Mutations in a minibinder directed at a PorV/PorQ family protein

A glutamate lying among hydrophobic side chains is the most distinctive residue of this site, a patch of strands and loops on a PorV/PorQ family protein from unclassified Elusimicrobiota. All structures and binding effects described here were predicted by computation, and none was measured.

Target sequence: MTKTALKILSLSLAAWAACAGRASAEPGLTAAPSLNAPLGARSAALGQAFTAVPGSPESLNYNPGALAFADGFSVTASYLRGFEDAGHSFLAAPLKFGPLVLTPGYMHFNAGDIALNLTGGVTGRVNAETDSAVYASAAYRFSERFGAGATLKRVRIELAETASASAMLFDAGALYSPGGGFTLGAALMNSGSGFKFEEASDPAPAVKRLGAAWRVDINPPNLLDPSTDLTHSDAMFTADWIGAYKDRGYFQMGAELNMEMRMGLTVSMRSGYQFDRPAEGLTFGLGFAANKWAFDFSFDTGKEMNARQQAGVTYKF

Starting binder, 66 residues: MSEEERKLTQEVAEKVHQKYPDGPSKEELKKFVKEYFRKNGLARYIKKGNTYLYYKIVAIIYKALN

Predicted starting complex, target first:
Amino acid sequence: MTKTALKILSLSLAAWAACAGRASAEPGLTAAPSLNAPLGARSAALGQAFTAVPGSPESLNYNPGALAFADGFSVTASYLRGFEDAGHSFLAAPLKFGPLVLTPGYMHFNAGDIALNLTGGVTGRVNAETDSAVYASAAYRFSERFGAGATLKRVRIELAETASASAMLFDAGALYSPGGGFTLGAALMNSGSGFKFEEASDPAPAVKRLGAAWRVDINPPNLLDPSTDLTHSDAMFTADWIGAYKDRGYFQMGAELNMEMRMGLTVSMRSGYQFDRPAEGLTFGLGFAANKWAFDFSFDTGKEMNARQQAGVTYKF
Amino acid sequence: MSEEERKLTQEVAEKVHQKYPDGPSKEELKKFVKEYFRKNGLARYIKKGNTYLYYKIVAIIYKALN
Repeated sequence: MTKTALKILSLSLAAWAACAGRASAEPGLTAAPSLNAPLGARSAALGQAFTAVPGSPESLNYNPGALAFADGFSVTASYLRGFEDAGHSFLAAPLKFGPLVLTPGYMHFNAGDIALNLTGGVTGRVNAETDSAVYASAAYRFSERFGAGATLKRVRIELAETASASAMLFDAGALYSPGGGFTLGAALMNSGSGFKFEEASDPAPAVKRLGAAWRVDINPPNLLDPSTDLTHSDAMFTADWIGAYKDRGYFQMGAELNMEMRMGLTVSMRSGYQFDRPAEGLTFGLGFAANKWAFDFSFDTGKEMNARQQAGVTYKF
Repeated sequence: MSEEERKLTQEVAEKVHQKYPDGPSKEELKKFVKEYFRKNGLARYIKKGNTYLYYKIVAIIYKALN
């Protein structure tokens, strides 16, 4: 382990220790918790430890500064299947114009239907909630080592088709690469006005994010086909600290192995863990990329039947 | 919705239906759910800035009964 990797591990452990022992989250403290869902199968598989990961379309959900490191034009679409009928759809399309990256995006959340069975044979089936968000993001690569970005989003919540609220929210973030395969990230997400349904505003689900990642080239044996050598492989380790409004800080970590095979197929294996959350825990994922296409899958084991699954597809132009 | 939220919504909806068999007005429903929350240890969800669950349950029940 290099001296630099030891420093990052030490800083991550110190951040964890500073946040340990805080009170658990209070349910219902913010409106639109759907905005902090693990949108994107790769990031979900890494336990949402994605703040310092450069250049992914999924960075729209975690750190707009990381979008500055996108390689070109791409589009990703993903679906996160939650409990029963609940689900999130997510779209992001980073478009690179030199050092400038513009990223439109969209999120839709459907909480599913609830069936009510009442005395006297009265029944009702009601969609409990839909949320939608439209994103416009701009990120700029100021140097080979530094980028920053911001997102403006309009978010609408509709409760049972009878009440609604909207808000304008903004995100800001930055990414720095000091060298040696390390990146550092910081972001403020979902800041802005609250959501007013009738009398009082409920706060937006704002979070602060700090993260680090370390990527290293490796040469492992081909575990999928021992008779064939890998042409290129790397590993990446990620760690994030998350500070939420009126909530204790959370720590989360991820690891990714990318194995490029002959014929241009890259296979990815991912795992992650989220600490100090009542419903969170171990995550897994697989990815397959060839030519201009990438397919990613994630599984959140969850505690107590809160398991979630996600699939995503990315096309690079 | 969590299973806990679904159970709560069903329970409140049944009690609303018993008191207002022809369907409540919006204001009758809001008052009823607010009192239910106070009496059943859920007062934190009717405090300013923490009303999301309250309005969700009101909206669901109102739609279901009207």

Below, residues numbered above 66 belong to the target, and lower numbers belong to the binder unless stated otherwise. The glutamate, E129, initially met Y52 and K56 of the binder's third helix. The first helix lay along target residues D113 to T119, and the second faced E198.

Round 1 introduced E3W, Q10Y and K30R, and predicted affinity was essentially unchanged. Y10 kept the first helix's hydrogen bond to the N117 backbone and extended its packing from L116 to N117 and L118. R30 preserved the salt bridge to E198 without the lysine's packing, while position 3 only grazed F83 either way. The starting design remained the running best.

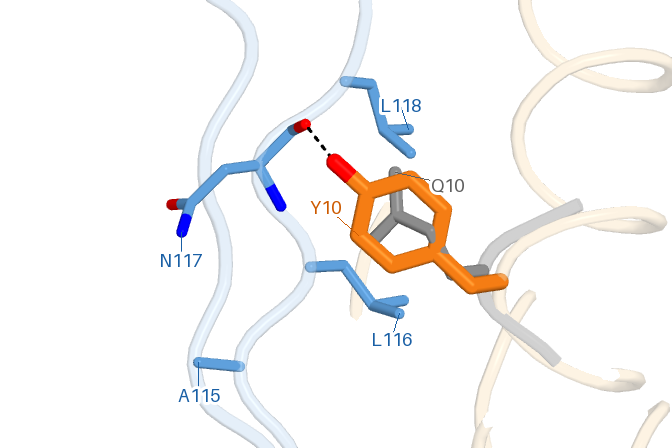
Q10Y beside target A115, L116, N117 and L118, with the old side chain gray, the new one orange and the target blue. In every panel, a dashed line is a polar contact in that particular model; a bond that most other predictions lack is treated as absent in the text.

In round 2, M1W, A13K and Y52S sent computed binding sharply down, and no reliable complex was obtained. Y52 had hydrogen-bonded to E129 and packed against the target's A31, P33, I157 and F197, a space serine is too small to fill. That loss was a plausible cause, although the bulkier replacements for M1, on I114 and A128, and A13, on L116, could also have contributed.

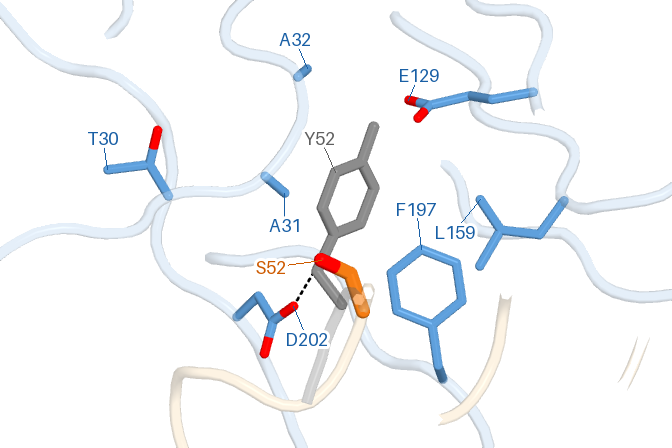
Y52S with target T30, A31, A32, E129, L159, F197 and D202.

Round 3 combined R6K, T51V and A64K, with no appreciable effect on computed binding. K6 stayed on I114 but exchanged a hydrogen bond to the D113 backbone for a salt bridge to E84. V51 lost the side-chain hydrogen bond to D202, kept the backbone one and packed on A200. K64 reached L116, T123 and V126. Gains and losses may have cancelled, and the set was not kept.

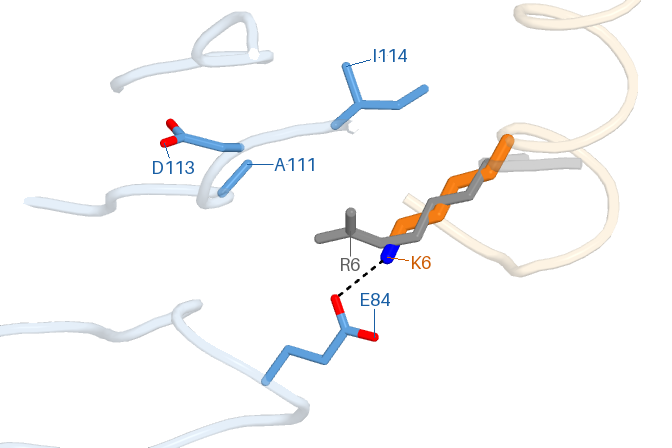
R6K near target E84, A111, D113 and I114.

Predicted affinity was lower with E14D, G49D and K63S in round 4. The shorter D14 still hydrogen-bonded to T119 but no longer packed on it or L118. S63 touched V126 but lost the lysine's salt bridge to E161 and its contact with T162. A new salt bridge from loop residue D49 to K246 apparently did not compensate.

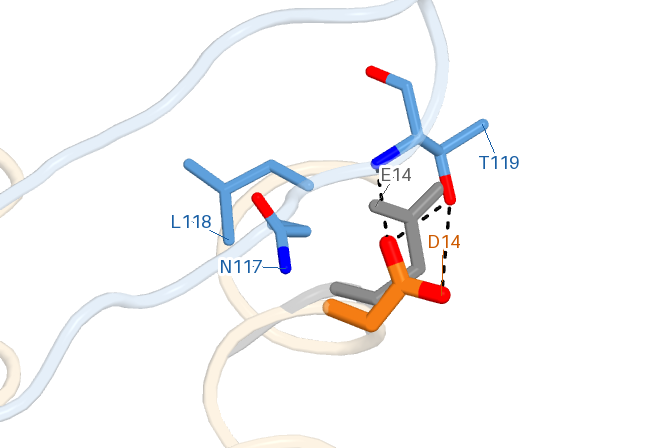
E14D alongside target N117, L118 and T119.

The round 5 mutations, N50T, K56L and K63I, were expected to reduce affinity. Both lysines of the third helix gave up salt bridges: L56 scarcely reached E129 or L159, and I63 packed on V126, A128 and A160 but could not pair with E161. T50 added a backbone hydrogen bond to D202. The result suggested that these acidic target residues preferred charged partners to hydrophobic ones.

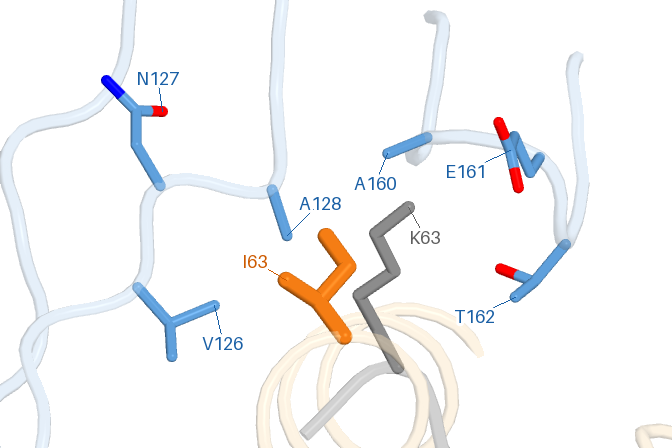
K63I among target V126, N127, A128, A160, E161 and T162.

Round 6 tested E14D, A59G and L65K, and computed binding went down. This time D14 lost its hydrogen bonds to T119 as well as its packing. Glycine at 59 removed the methyl group that had rested on L159 and may also have loosened the third helix. Position 65 remained marginal to L118.

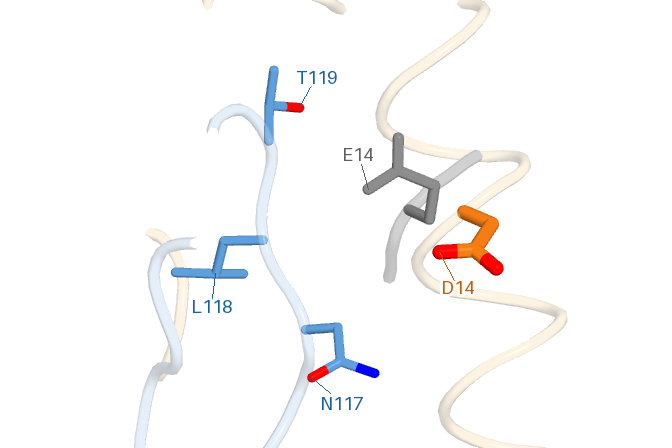
E14D and the target segment N117, L118 and T119.

With R6Y, A13S and Y55F in round 7, predicted affinity fell. Y6 hydrogen-bonded to the A115 backbone instead of D113 and left I114, while the more polar S13 hardly met L116. T9 and E14 also lost contacts, consistent with a less settled first helix. F55 packed on F197 and E198 as tyrosine had.

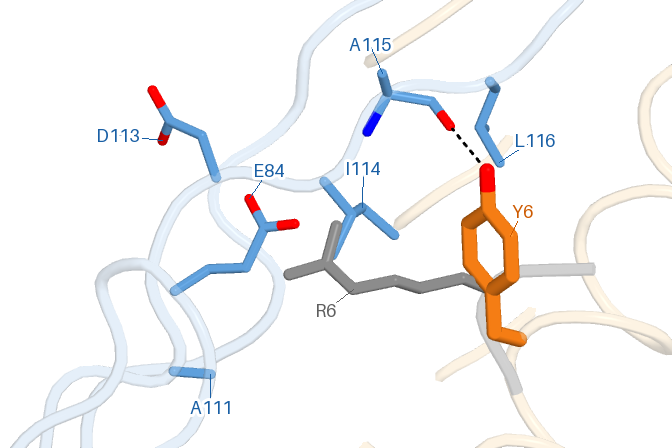
R6Y with target E84, A111, D113, I114, A115 and L116.

In round 8, M1K, H17M and Y45S were expected to reduce affinity greatly, and the binder could not be placed with confidence. H17 had packed on L118 and V122 and hydrogen-bonded to the T119 backbone, a polar role poorly suited to methionine. M1K put a charge where methionine had covered I114 and A128. Y45, in a loop, had made little target contact. The individual effects could not be separated.

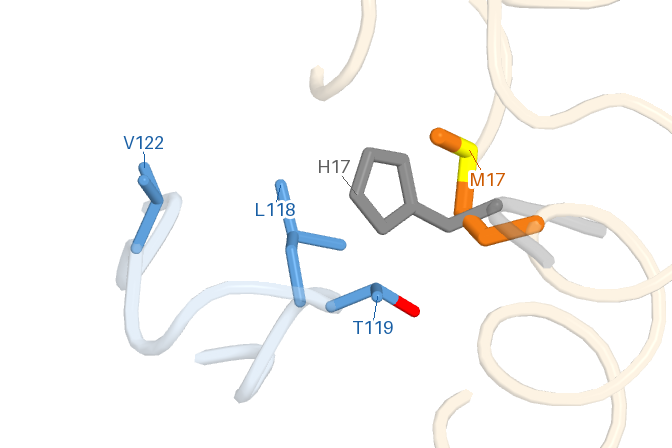
H17M next to target L118, T119 and V122.

Round 9 brought K26Y, K30L and Y55N, and computed binding went up. Both second-helix salt bridges to E198 disappeared. Y26 packed on T162 instead, L30 rested against E198, and the smaller N55 touched F197 but no longer E198. A59 and Y62 also came against T162 as K63 left it. Closer packing there may have outweighed salt bridges that, if exposed to water, contributed little. This variant became the running best.

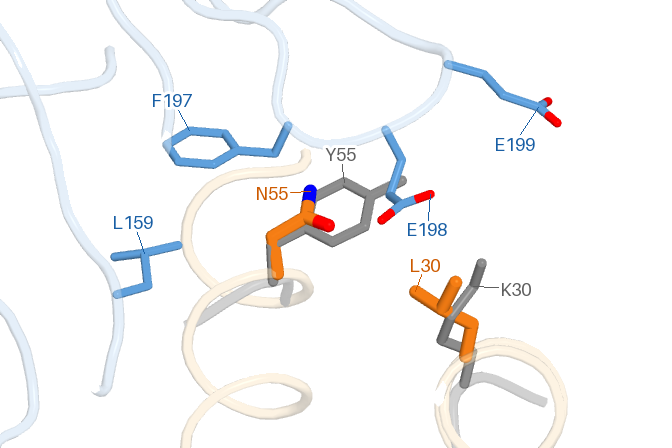
Y55N and K30L near target L159, F197, E198 and E199.

Round 10 added E5F, E11K and L29A, which were expected to enhance affinity. The first-helix glutamate at 5 had made no steady contact, whereas F5 laid its ring against hydrophobic I114. Binder positions 11 and 29 stayed clear of the target, so any effect of theirs was probably indirect. A59 lost its contact with T162, and I60 one with A160. All three mutations were carried forward.

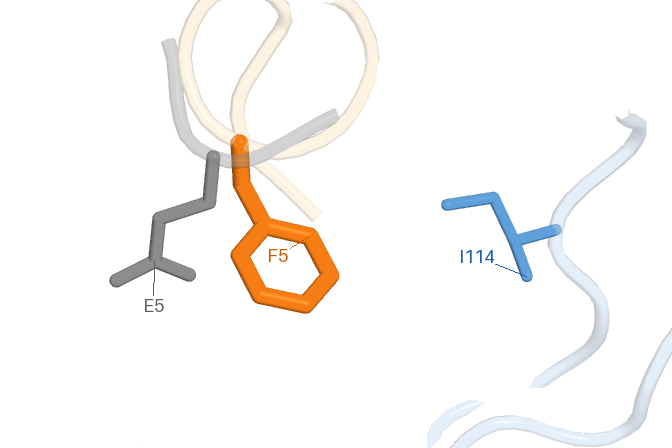
E5F beside target I114.

Predicted affinity was far lower for G49M, T51D and I60L in round 11, which yielded no trustworthy binding arrangement. T51 had hydrogen-bonded to D202, and although valine had been tolerated there, aspartate could have repelled that carboxylate. Leucine might also have fitted I114, V126 and A128 less well than I60 did, and methionine removed the flexibility of a loop glycine.

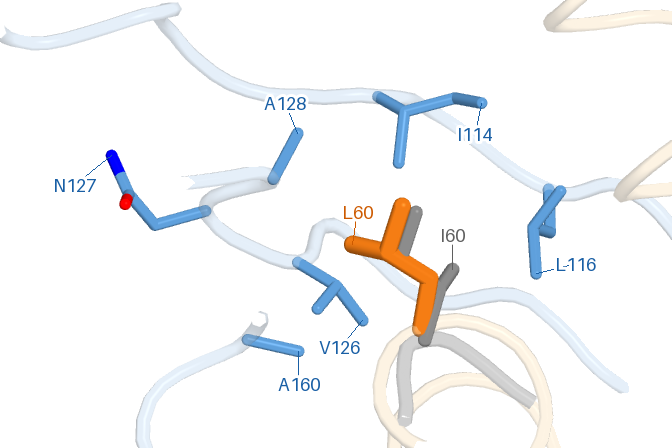
I60L, laid onto the earlier design's pose, with target I114, L116, V126, N127, A128 and A160.

V12T, I61V and L65R raised computed binding in round 12 and gave a new running best. Near the end of the third helix, R65 packed on V122, which leucine had only brushed. Its long side chain may have supplied reach, though lysine had made no such contact in round 6. Positions 12 and 61 had no steady target contact, but A13 regained L116 and H17 engaged T119, suggesting a small adjustment of the first helix.

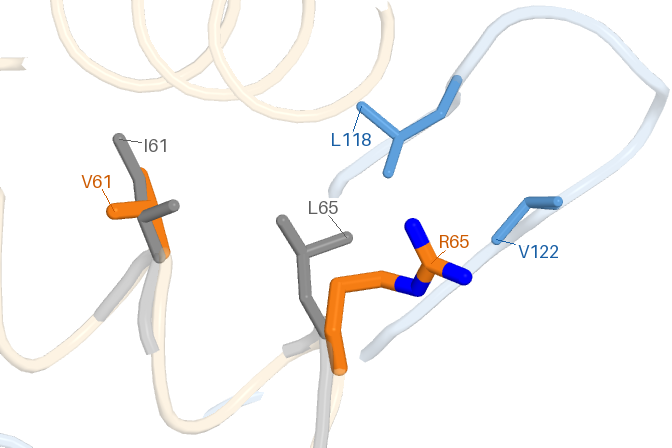
L65R and I61V with target L118 and V122.

In round 13, E14W, A59L and A64K caused a large drop in predicted affinity, leaving no dependable model of the complex. Tryptophan removed the carboxylate that had hydrogen-bonded to T119, and leucine may have been too large where A59 met L159. A64K seemed a less likely cause, having been tolerated with other mutations in round 3.

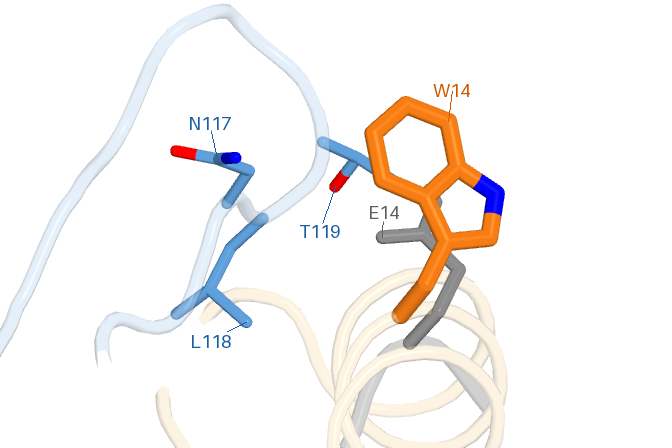
E14W facing target N117, L118 and T119.

Round 14 tried A13I, E14D and I60Y, and computed binding went steeply down, with the binder's position unresolved. Larger side chains could have crowded L116 at position 13 and the I114, V126 and A128 surface at position 60. D14 again shortened the reach toward T119, though it was never tested alone.

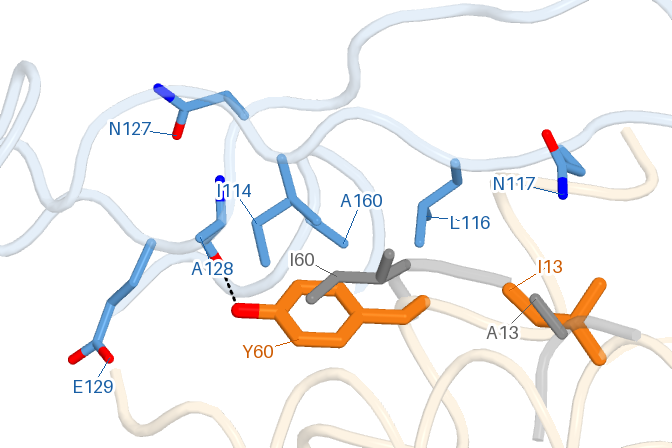
I60Y and A13I amid target I114, L116, N117, N127, A128, E129 and A160.

The round 12 design was the best overall, with a confidently modelled interface and much higher predicted affinity than the start. It carried E5F, E11K, V12T, K26Y, L29A, K30L, Y55N, I61V and L65R, although F5 was no longer among its steady contacts.

Final binder: MSEEFRKLTQKTAEKVHQKYPDGPSYEEALKFVKEYFRKNGLARYIKKGNTYLYNKIVAIVYKARN

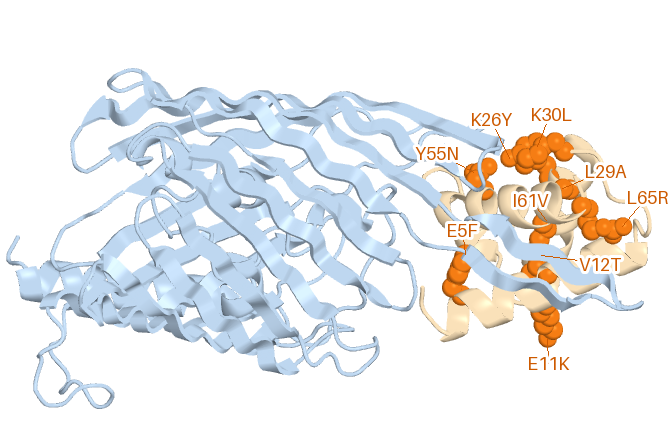
The whole final complex, with the target pale blue, the binder pale orange and side chains that differ from the start as orange spheres.

Because mutations always came in groups, preferences at single positions remained inferences. The predictions favored a third helix with tyrosine at 52 between E129 and its hydrophobic neighbors, lysines at 56 and 63 for E129 and E161, an uncharged residue at 51 beside D202, and isoleucine at 60. Along I114 to V122, they favored methionine at 1, arginine or lysine at 6, and the hydrogen bonding of glutamate at 14 and histidine at 17, with arginine at 65 reaching V122. Near T162 and E198, packing by Y26 and L30, together with the smaller N55, was preferred to the original salt bridges. The changes to avoid were replacing the snug alanines at 13 and 59, shortening E14, shrinking Y52, removing the charge at 56 or 63, and placing an acid beside D202.